Designing a minibinder for an alpha/beta hydrolase

The target is an alpha/beta hydrolase family protein from Gammaproteobacteria.

Target sequence: MITNNIKEDIENAAEWFKKNLEILPLDKIAKQEEGVVSYSLWEAEHKSSNLIVLIHGTGAHKKWWYPIAPSLRKNSNVIALDLPGMGDSDHRESYTMSNFGDAITDIIEKEKSNLDVEKILIVGHSLGGHLAGYVSTVKKELIQGLIIIDTFIKPPDYDYEKAGNSGPLRMIKYYPDKLSILNRFRLMPKQECNNNWYLRYIAEHSIKEDAKGWRWKFDDGLFHRIQKLWGFEFSFDCPTLFLYGSESLLIRGEILKHISKTYGDKMHLREIKDAGHHVPLDQPLELIGIINKHMLEVE

Starting binder sequence: STFNFLDDEEREKLIDKIIEEIFRLFDKYLYLLSQGDESNKPEKKKILKEIKKSFKELFEIADDDDYDIVYRLKYQIFFI

The two are predicted to dock like this:
């Protein structure tokens, strides 16, 4: 639960969290025809040819990664981006697998040249895991490793059209003050989060104020402007970890069986104990360790 | 909406219950899909209809503050 005392929540945060947030990235943009993409770069502590790319999930933003990204810098340069329509990136008229993928690959290619990168690991949470898989499939020679976190990967014969359809379009509400909007912040799927200071941090960065009051940063029409994202066949030709929370409401039962059956010889599945869908919030230190280890082990 | 009389706690509990039912129905749908049996097509269709009904109920319960959460669930599970 987010409290009414923002300072108290942050001051009670773990020391590693507070210390990591003091290590600021370079704020950067990528200009595309459809709009500007905001991203952040932490350069490695010492010159390195390694790059870790961190991709957030639906309705989130790059600040979900800020508490852990500094701990990845010992051996790697680190990027976190705001996907189109989310965070501080421009809103667009449509969102597709390919235009999400182009945003990611354009940033990777730019920083690969800028930093003389040779080895690239993509880490994606939820939607970000779909996009990590997409990029690694369409740009096989570019990507040396993947970590996919609690992504709801459906089998190829899944029929999305019959499973669901559009609901009514409804604009996001404006709020009169900061506290009123923060009190409405929710993880989806709903879960408890023991790291309340992490939850506070991402909630604070999910909102903005404009002339009408306080609102969520993501595009009001995001969910009606996301076009077909299903039916893509991932190859997973590079070393791939699939991480899922032991308490995940998404990655369990028949979906977990399908992922194991379809991709079990292409990836290593690993359960993260005491985590729901939002593994980075629930087990940030374990995730840091897994990312650093996997980066050293790929090619 | 007929659900505007619920206090916030009661409404949250009802939302949680409906979401749990959606996940249960979805898991059953995936099970039937995994069987690869054309003869179960009517049952799959019935389950999808139940899921759609549950989302409709969820949208009726959600106030303006919860609407994007319900929409996120729908799209994250079914359209991505």
């Amino acid at each position: 639960m987010i409290t009414n005392n923002i300072k108290e929540d942050i001051e009670n945060a773990a020391e590693w969290f507070k210390k990591n947030l003091e290590i600021l990235p370079l704020d950067k943009i990528a200009k595309q025809e459809e709009g500007v993409v905001s991203y952040s770069l932490w350069e490695a502590e010492h010159k390195s040819s390694n790059l870790i790319v961190l991709i957030h999930g639906t309705g989130a933003h790059k600040k979900w990664w800020y508490p852990i990204a500094p701990s990845l810098r010992k051996n790697s340069n680190v990027i976190a981006l705001d996907l189109p329509g989310m965070g501080d990136s421009d809103h667009r008229e449509s969102y597709t697998m390919s235009n999400f993928g182009d945003a990611i690959t354009d940033i990777i290619e730019k920083e690969k040249s800028n930093l003389d990168v040779e080895k690239i690991l993509i880490v994606g949470h939820s939607l970000g895991g779909h996009l990590a898989g997409y990029v690694s499939t369409v740009k096989k020679e570019l990507i040396q490793g993947l970590i996919i976190i609690d992504t709801f990967i459906k089998p190829p014969d899944y029929d999305y059209e019959k499973a669901g359809n559009s609901g009514p379009l409804r604009m996001i509400k404006y709020y009169p003050d900061k506290l009123s909007i923060l009190n409405r912040f929710r993880l989806m799927p709903k879960q408890e989060c023991n790291n309340n200071w992490y939850l506070r941090y991402i909630a604070e960065h999910s909102i903005k104020e404009d002339a009408k009051g306080w609102r969520w940063k993501f595009d009001d029409g995001l969910f009606h402007r996301i076009q077909k994202l299903w039916g893509f066949e991932f190859s997973f030709d590079c070393p791939t970890l699939f991480l899922y929370g032991s308490e995940s409401l998404l990655i369990r039962g028949e979906i977990l069986k399908h992922i194991s059956k379809t991709y079990g010889d292409k990836m290593h599945l690993r359960e993260i104990k005491d985590a729901g869908h939002h593994v980075p919030l629930d087990q940030p230190l374990e995730l840091i360790g897994i990312i650093n280890k996997h980066m050293l082990e790929v090619e | 909406s007929t659900f505007n009389f619920l206090d916030d706690e009661e409404r949250e509990k009802l939302i949680d219950k409906i979401i749990e039912e959606i996940f249960r129905l979805f898991d059953k749908y995936l099970y039937l899909l995994s069987q690869g049996d054309e003869s179960n097509k009517p049952e799959k269709k019935k389950i999808l209809k139940e899921i759609k009904k549950s989302f409709k109920e969820l949208f009726e319960i959600a106030d303006d503050d919860d609407y994007d959460i319900v929409y996120r669930l729908k799209y994250q599970i079914f359209f991505i």

All structures here are computer models, and every effect on binding is predicted by scoring them, not measured.

Design 1 mutates the starting binder: Y to H at position 31, Y to F at position 71 and I to A at position 77. How does it compare?

Result: The mutations are predicted to be harmless, and the start remains the running best. In helix 1, H31 adds a hydrogen bond to target E254. In helix 3, F71 lacks the hydroxyl that bonded to target G167, P168 and H224, and settles against M188 and W216 instead. A77 loses a backbone bond to target K154. Gains and losses may cancel.

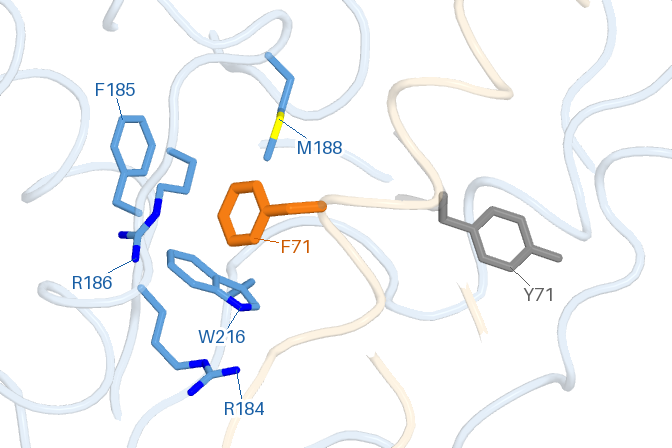
Y to F at position 71 near target M188 and W216, with the old binder overlaid on the new pose (old side chain gray, new orange, target blue). Throughout, dashed lines are the polar contacts of just the one model drawn; the description keeps to bonds found in a majority of the models.

Design 2 alters helix 1: F to G at position 26, L to R at position 30 and S to D at position 34. What happens?

Result: A large loss is predicted, with no reliable placement of the binder. Its F26 lay against target F152 and Y158, and its L30 against E254 and I255. Removing a ring and introducing charges plausibly spoils this largely hydrophobic patch.

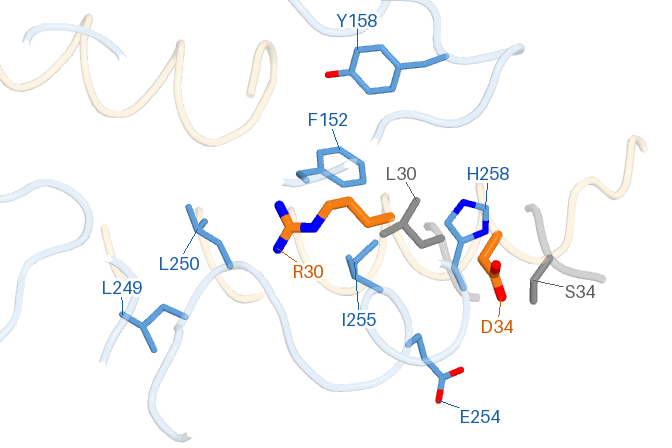
L to R at position 30 and S to D at position 34, near target E254 and I255.

What about design 3, with E to F at position 12, D to W at position 27 and L to R at position 30?

Result: It is far inferior by the score, and its docking is uncertain. In helix 1, E12 had paired with target K190, and D27 had bonded to the backbone of E254. Arginine at 30 recurs, making it a suspect, though it is never tested alone.

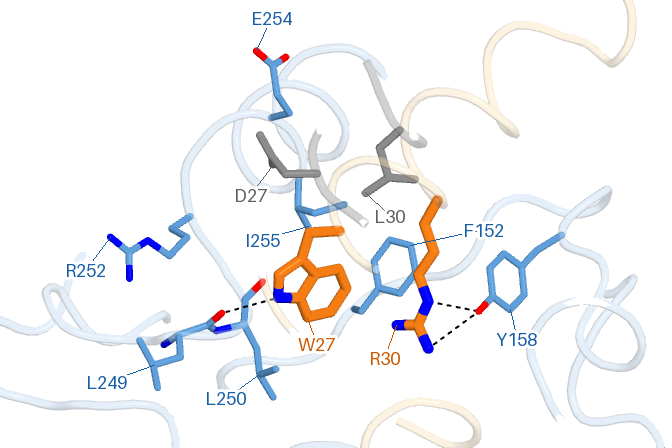
D to W at position 27 and L to R at position 30, near target E254 and I255.

Design 4 makes D to N at position 65, Y to H at position 71 and R to Q at position 72. Does it help?

Result: It is expected to hurt. The binder's loop residue N65, now neutral, loses salt bridges to target K173 and R184, while H71 drops the tyrosine's hydrogen bonds. Q72 bonds to the backbone of target T58, apparently too little compensation.

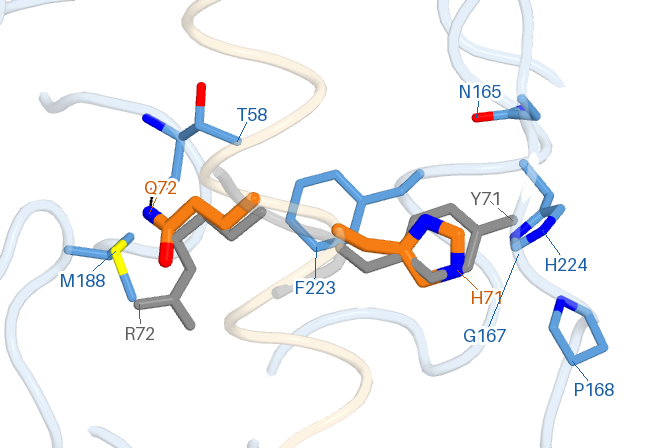
Y to H at position 71 and R to Q at position 72, near target T58 and F223.

How does design 5 fare, with L to F at position 30, K to L at position 52 and Y to H at position 75?

Result: Predicted affinity is about unchanged. F30 additionally reaches target F152, P155 and H258, L52 in helix 2 meets K162 and A163, and H75 in helix 3 stays against F223. These extra contacts bring no evident benefit.

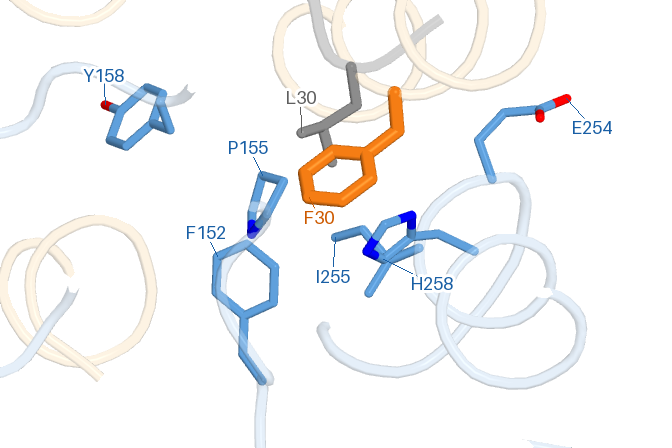
L to F at position 30, near target F152, P155 and H258.

Design 6 reworks helix 3: I to W at position 69, Y to S at position 71 and R to I at position 72. What follows?

Result: This is a predicted gain and becomes the running best. W69 retains contact with target R186 and M188, and I72 with M188 and F223, while S71 gives up the tyrosine's hydrogen bonds. Binder D66 gains a salt bridge to target R186. A larger ring and an uncharged neighbor may suit this greasy surface, but no mutation can be credited separately.

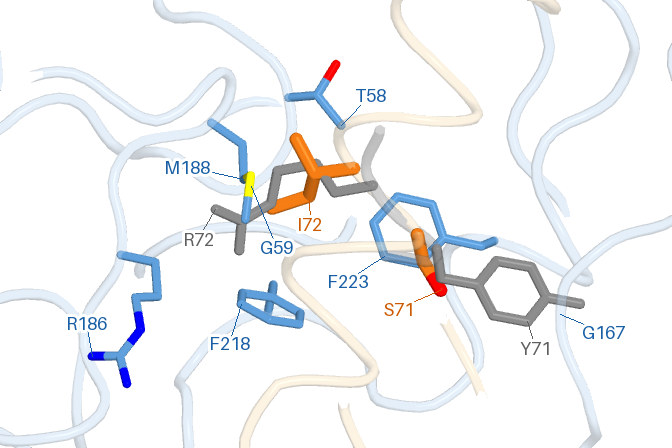
R to I at position 72 and Y to S at position 71, near target M188 and F223.

Starting from design 6, what does design 7 achieve with E to Q at position 12, Y to F at position 29 and F to M at position 59?

Result: It is expected to reduce affinity sharply. Q12 cannot form the glutamate's salt bridges to target R186 and K190, and M59 in helix 2 loses the ring's contact with G167 and P168. F29 still meets target Y158, so the other mutations seem likelier causes.

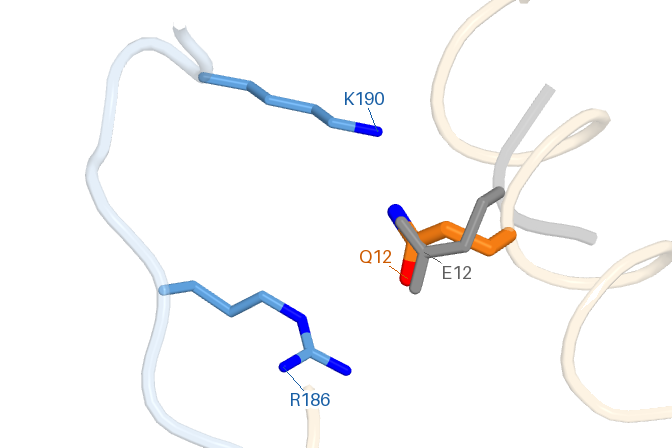
E to Q at position 12, near target R186 and K190.

Design 8 tries F to L at position 23, F to M at position 59 and F to I at position 78. Is it an improvement?

Result: The set is predicted to be harmful. L23 in helix 1 keeps target L249 but loses P189 and L250, and M59 again disengages. I78 in helix 3 trades target A163 for Y158 and Y160. Broad rings may cover these surfaces better.

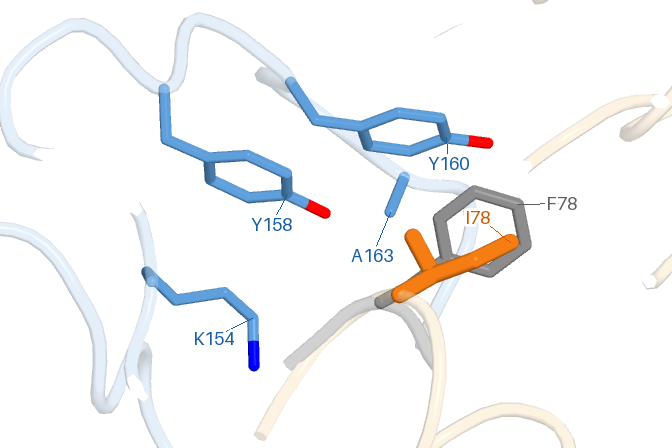
F to I at position 78, near target Y158, Y160 and A163.

What comes of design 9, with I to R at position 19, F to V at position 59 and Y to D at position 75?

Result: A loss is predicted, and the binder shifts. D75 abandons target F223 and I226, hydrophobic partners ill suited to a carboxylate. V59 retains only target G167, and position 19 in helix 1 makes no lasting contact either way.

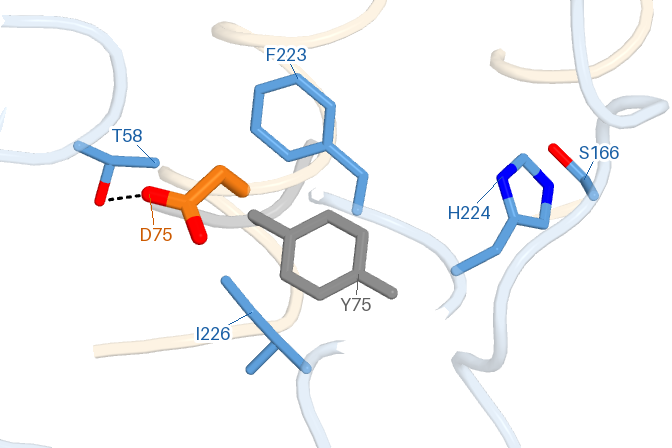
Y to D at position 75, near target F223 and I226.

Design 10 combines I to V at position 19, D to S at position 27 and K to M at position 52. Where does it rank?

Result: It is far inferior by the score. V19 stays clear of the target, and M52 meets target A163. S27 loses the backbone hydrogen bond to target E254, which may matter more than relieving the repulsion between the two acids.

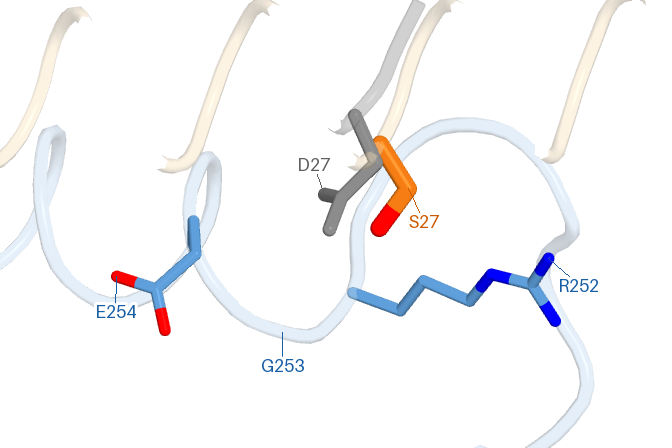
D to S at position 27, near target E254.

And design 11, with D to V at position 16, K to M at position 52 and K to R at position 74?

Result: These are predicted to be harmless, leaving design 6 in place. V16 in helix 1 touches target K190 without the former salt bridge, and R74 in helix 3 preserves a backbone bond to N165. M52 is tolerated here, pointing suspicion in design 10 toward its other mutations.

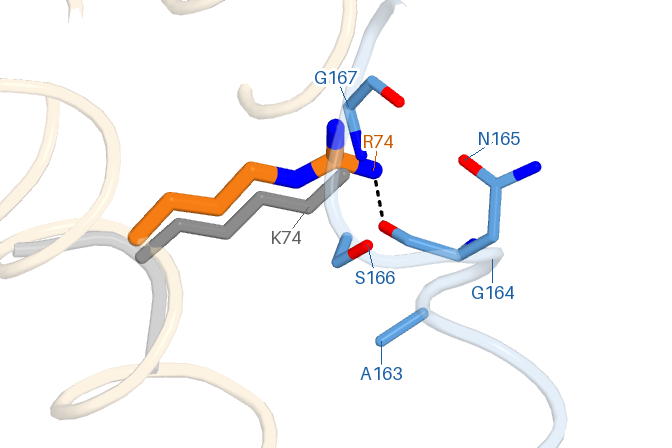
K to R at position 74, near target N165 and S166.

Design 12 brings D to K at position 37, D to G at position 63 and D to F at position 68. What is the effect?

Result: It is expected to enhance affinity and becomes the running best. F68 in helix 3 extends from target F218 to I172 and D220, plausibly fitting better than an acid beside the negative D220. In the binder's loops, G63 gains a backbone bond to target R170, while K37 makes no stable contact. Their individual shares are unknown.

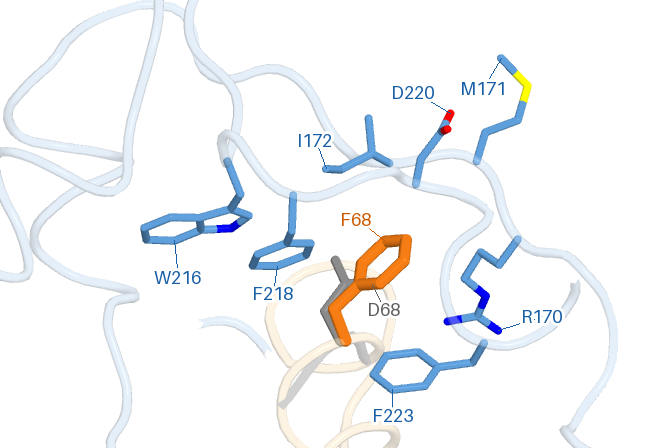
D to F at position 68, near target I172, F218 and D220.

Building on design 12, design 13 makes W to F at position 69, F to V at position 78 and I to Y at position 80. How does it do?

Result: It is about level by the score, in a different pose, and is not kept. F69 leaves the site around target M188 and W216 for R170, V78 moves from A163 to L250, and the terminal Y80 leaves L127 and H130 for K162 and Q227. The rearrangement obscures each mutation's effect.

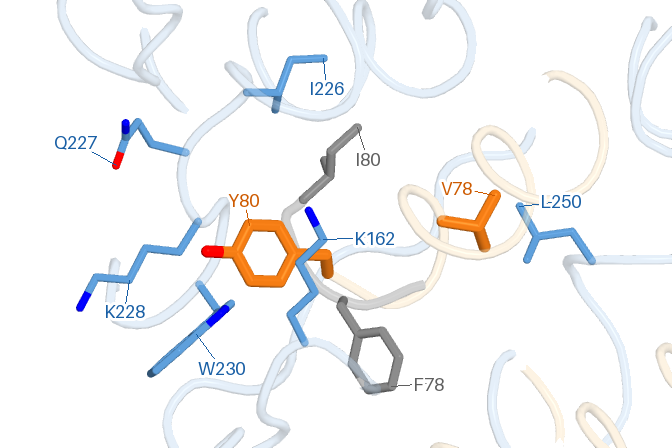
I to Y at position 80 and F to V at position 78, near target K162, Q227 and L250, with the old binder overlaid on the new pose.

Design 14 tests L to F at position 30, F to Y at position 68 and I to Y at position 72. Better or worse?

Result: It is expected to hurt. Y68 keeps target F218 but loses I172 and D220, perhaps because its hydroxyl fits poorly. Y72 retains the isoleucine's partners, and F30 spreads as it did in the neutral design 5.

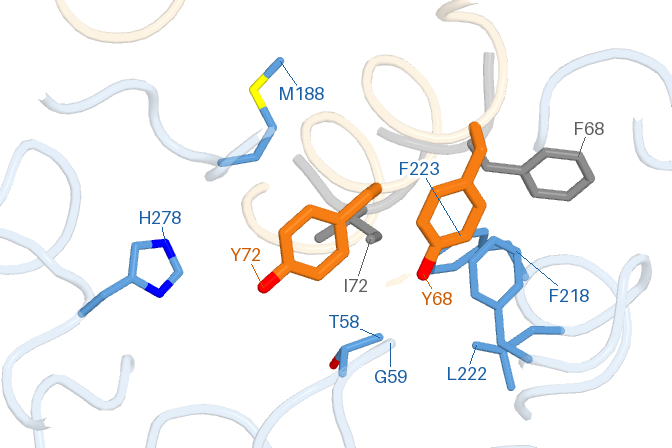
F to Y at position 68 and I to Y at position 72, near target F218, M188 and F223.

What does design 15 do, with I to T at position 15, F to Y at position 26 and I to R at position 77?

Result: Little change in affinity is predicted, so design 12 stays. Position 15 in helix 1 was marginal already, and Y26 loses target F152 and only grazes Y158. R77 bonds to the backbones of target Y158 and L249, possibly compensating, though it approaches the like-charged R252.

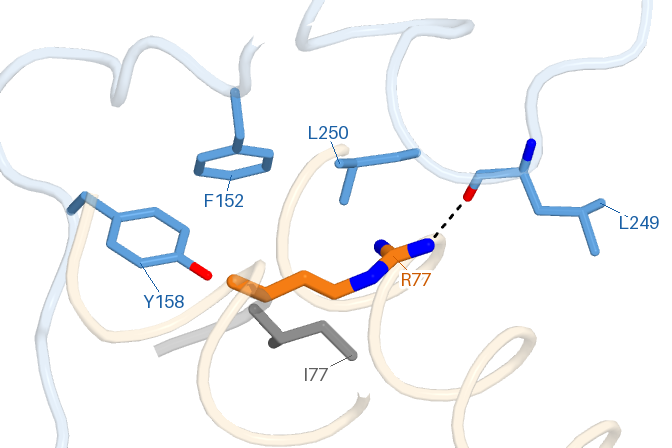
I to R at position 77, near target Y158 and L249.

Design 16 uses D to L at position 27, K to Q at position 52 and F to H at position 68. What is the outcome?

Result: The combination is predicted to be harmful. L27 and Q52 lose hydrogen bonds to the backbones of target E254 and K162, respectively. The smaller, more polar H68 holds only target F218. Any of these could contribute.

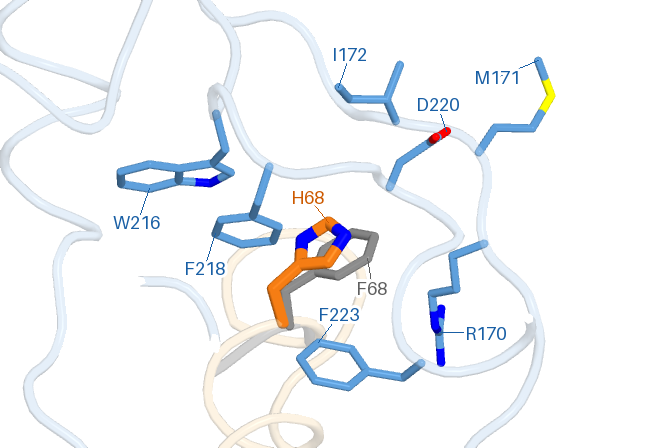
F to H at position 68, near target I172, F218 and D220.

How about design 17, with E to Y at position 12, D to K at position 64 and F to L at position 68?

Result: It is expected to reduce affinity. Y12 replaces salt bridges with hydrogen bonds to target R184 and R186. K64 breaks the loop's salt bridge to target R170, putting positive charge near a basic surface. L68 gains target W216 but loses I172.

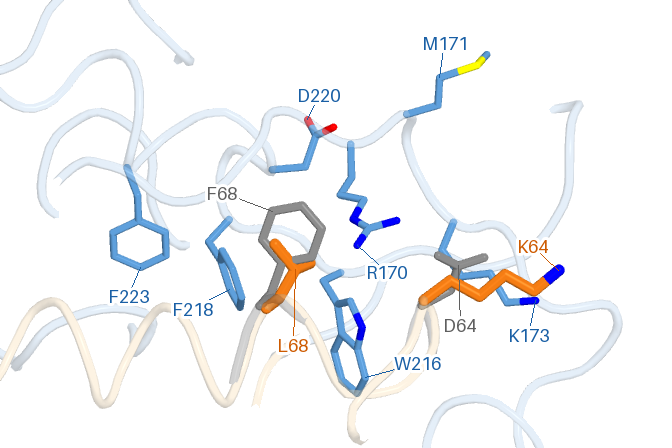
F to L at position 68 and D to K at position 64, near target R170, W216 and F218.

The overall best is design 12, far superior to the start by the score and confidently modelled. It carries the mutations of designs 6 and 12.

Final binder sequence: STFNFLDDEEREKLIDKIIEEIFRLFDKYLYLLSQGKESNKPEKKKILKEIKKSFKELFEIAGDDDYFWVSILKYQIFFI

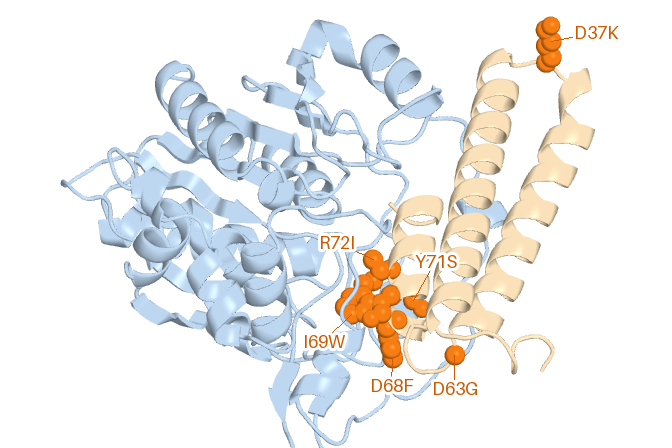
The final complex, with the target pale blue, the binder pale orange and side chains that differ from the start as orange spheres.

Because mutations came in groups, the lessons are inferences. The predictions favor a hydrophobic face on binder helix 3: F68 against target I172 and F218, W69 against M188 and W216, and I72 and a ring at 75 against F223, with serine sufficient at 71. On helix 1, they favor keeping F23 against target L249 and L250, a ring at 26 near Y158, and a nonpolar residue at 30 against I255.

They also favor acids at binder positions 12, 64 and 65, facing target R186, K190, R170, K173 and R184, and D27 for its backbone bond to E254. Binder positions 16, 52, 74 and 77 appear more forgiving. The predictions argue against arginine at 30, aspartate at 75, and replacing E12, D27, F59 or F68.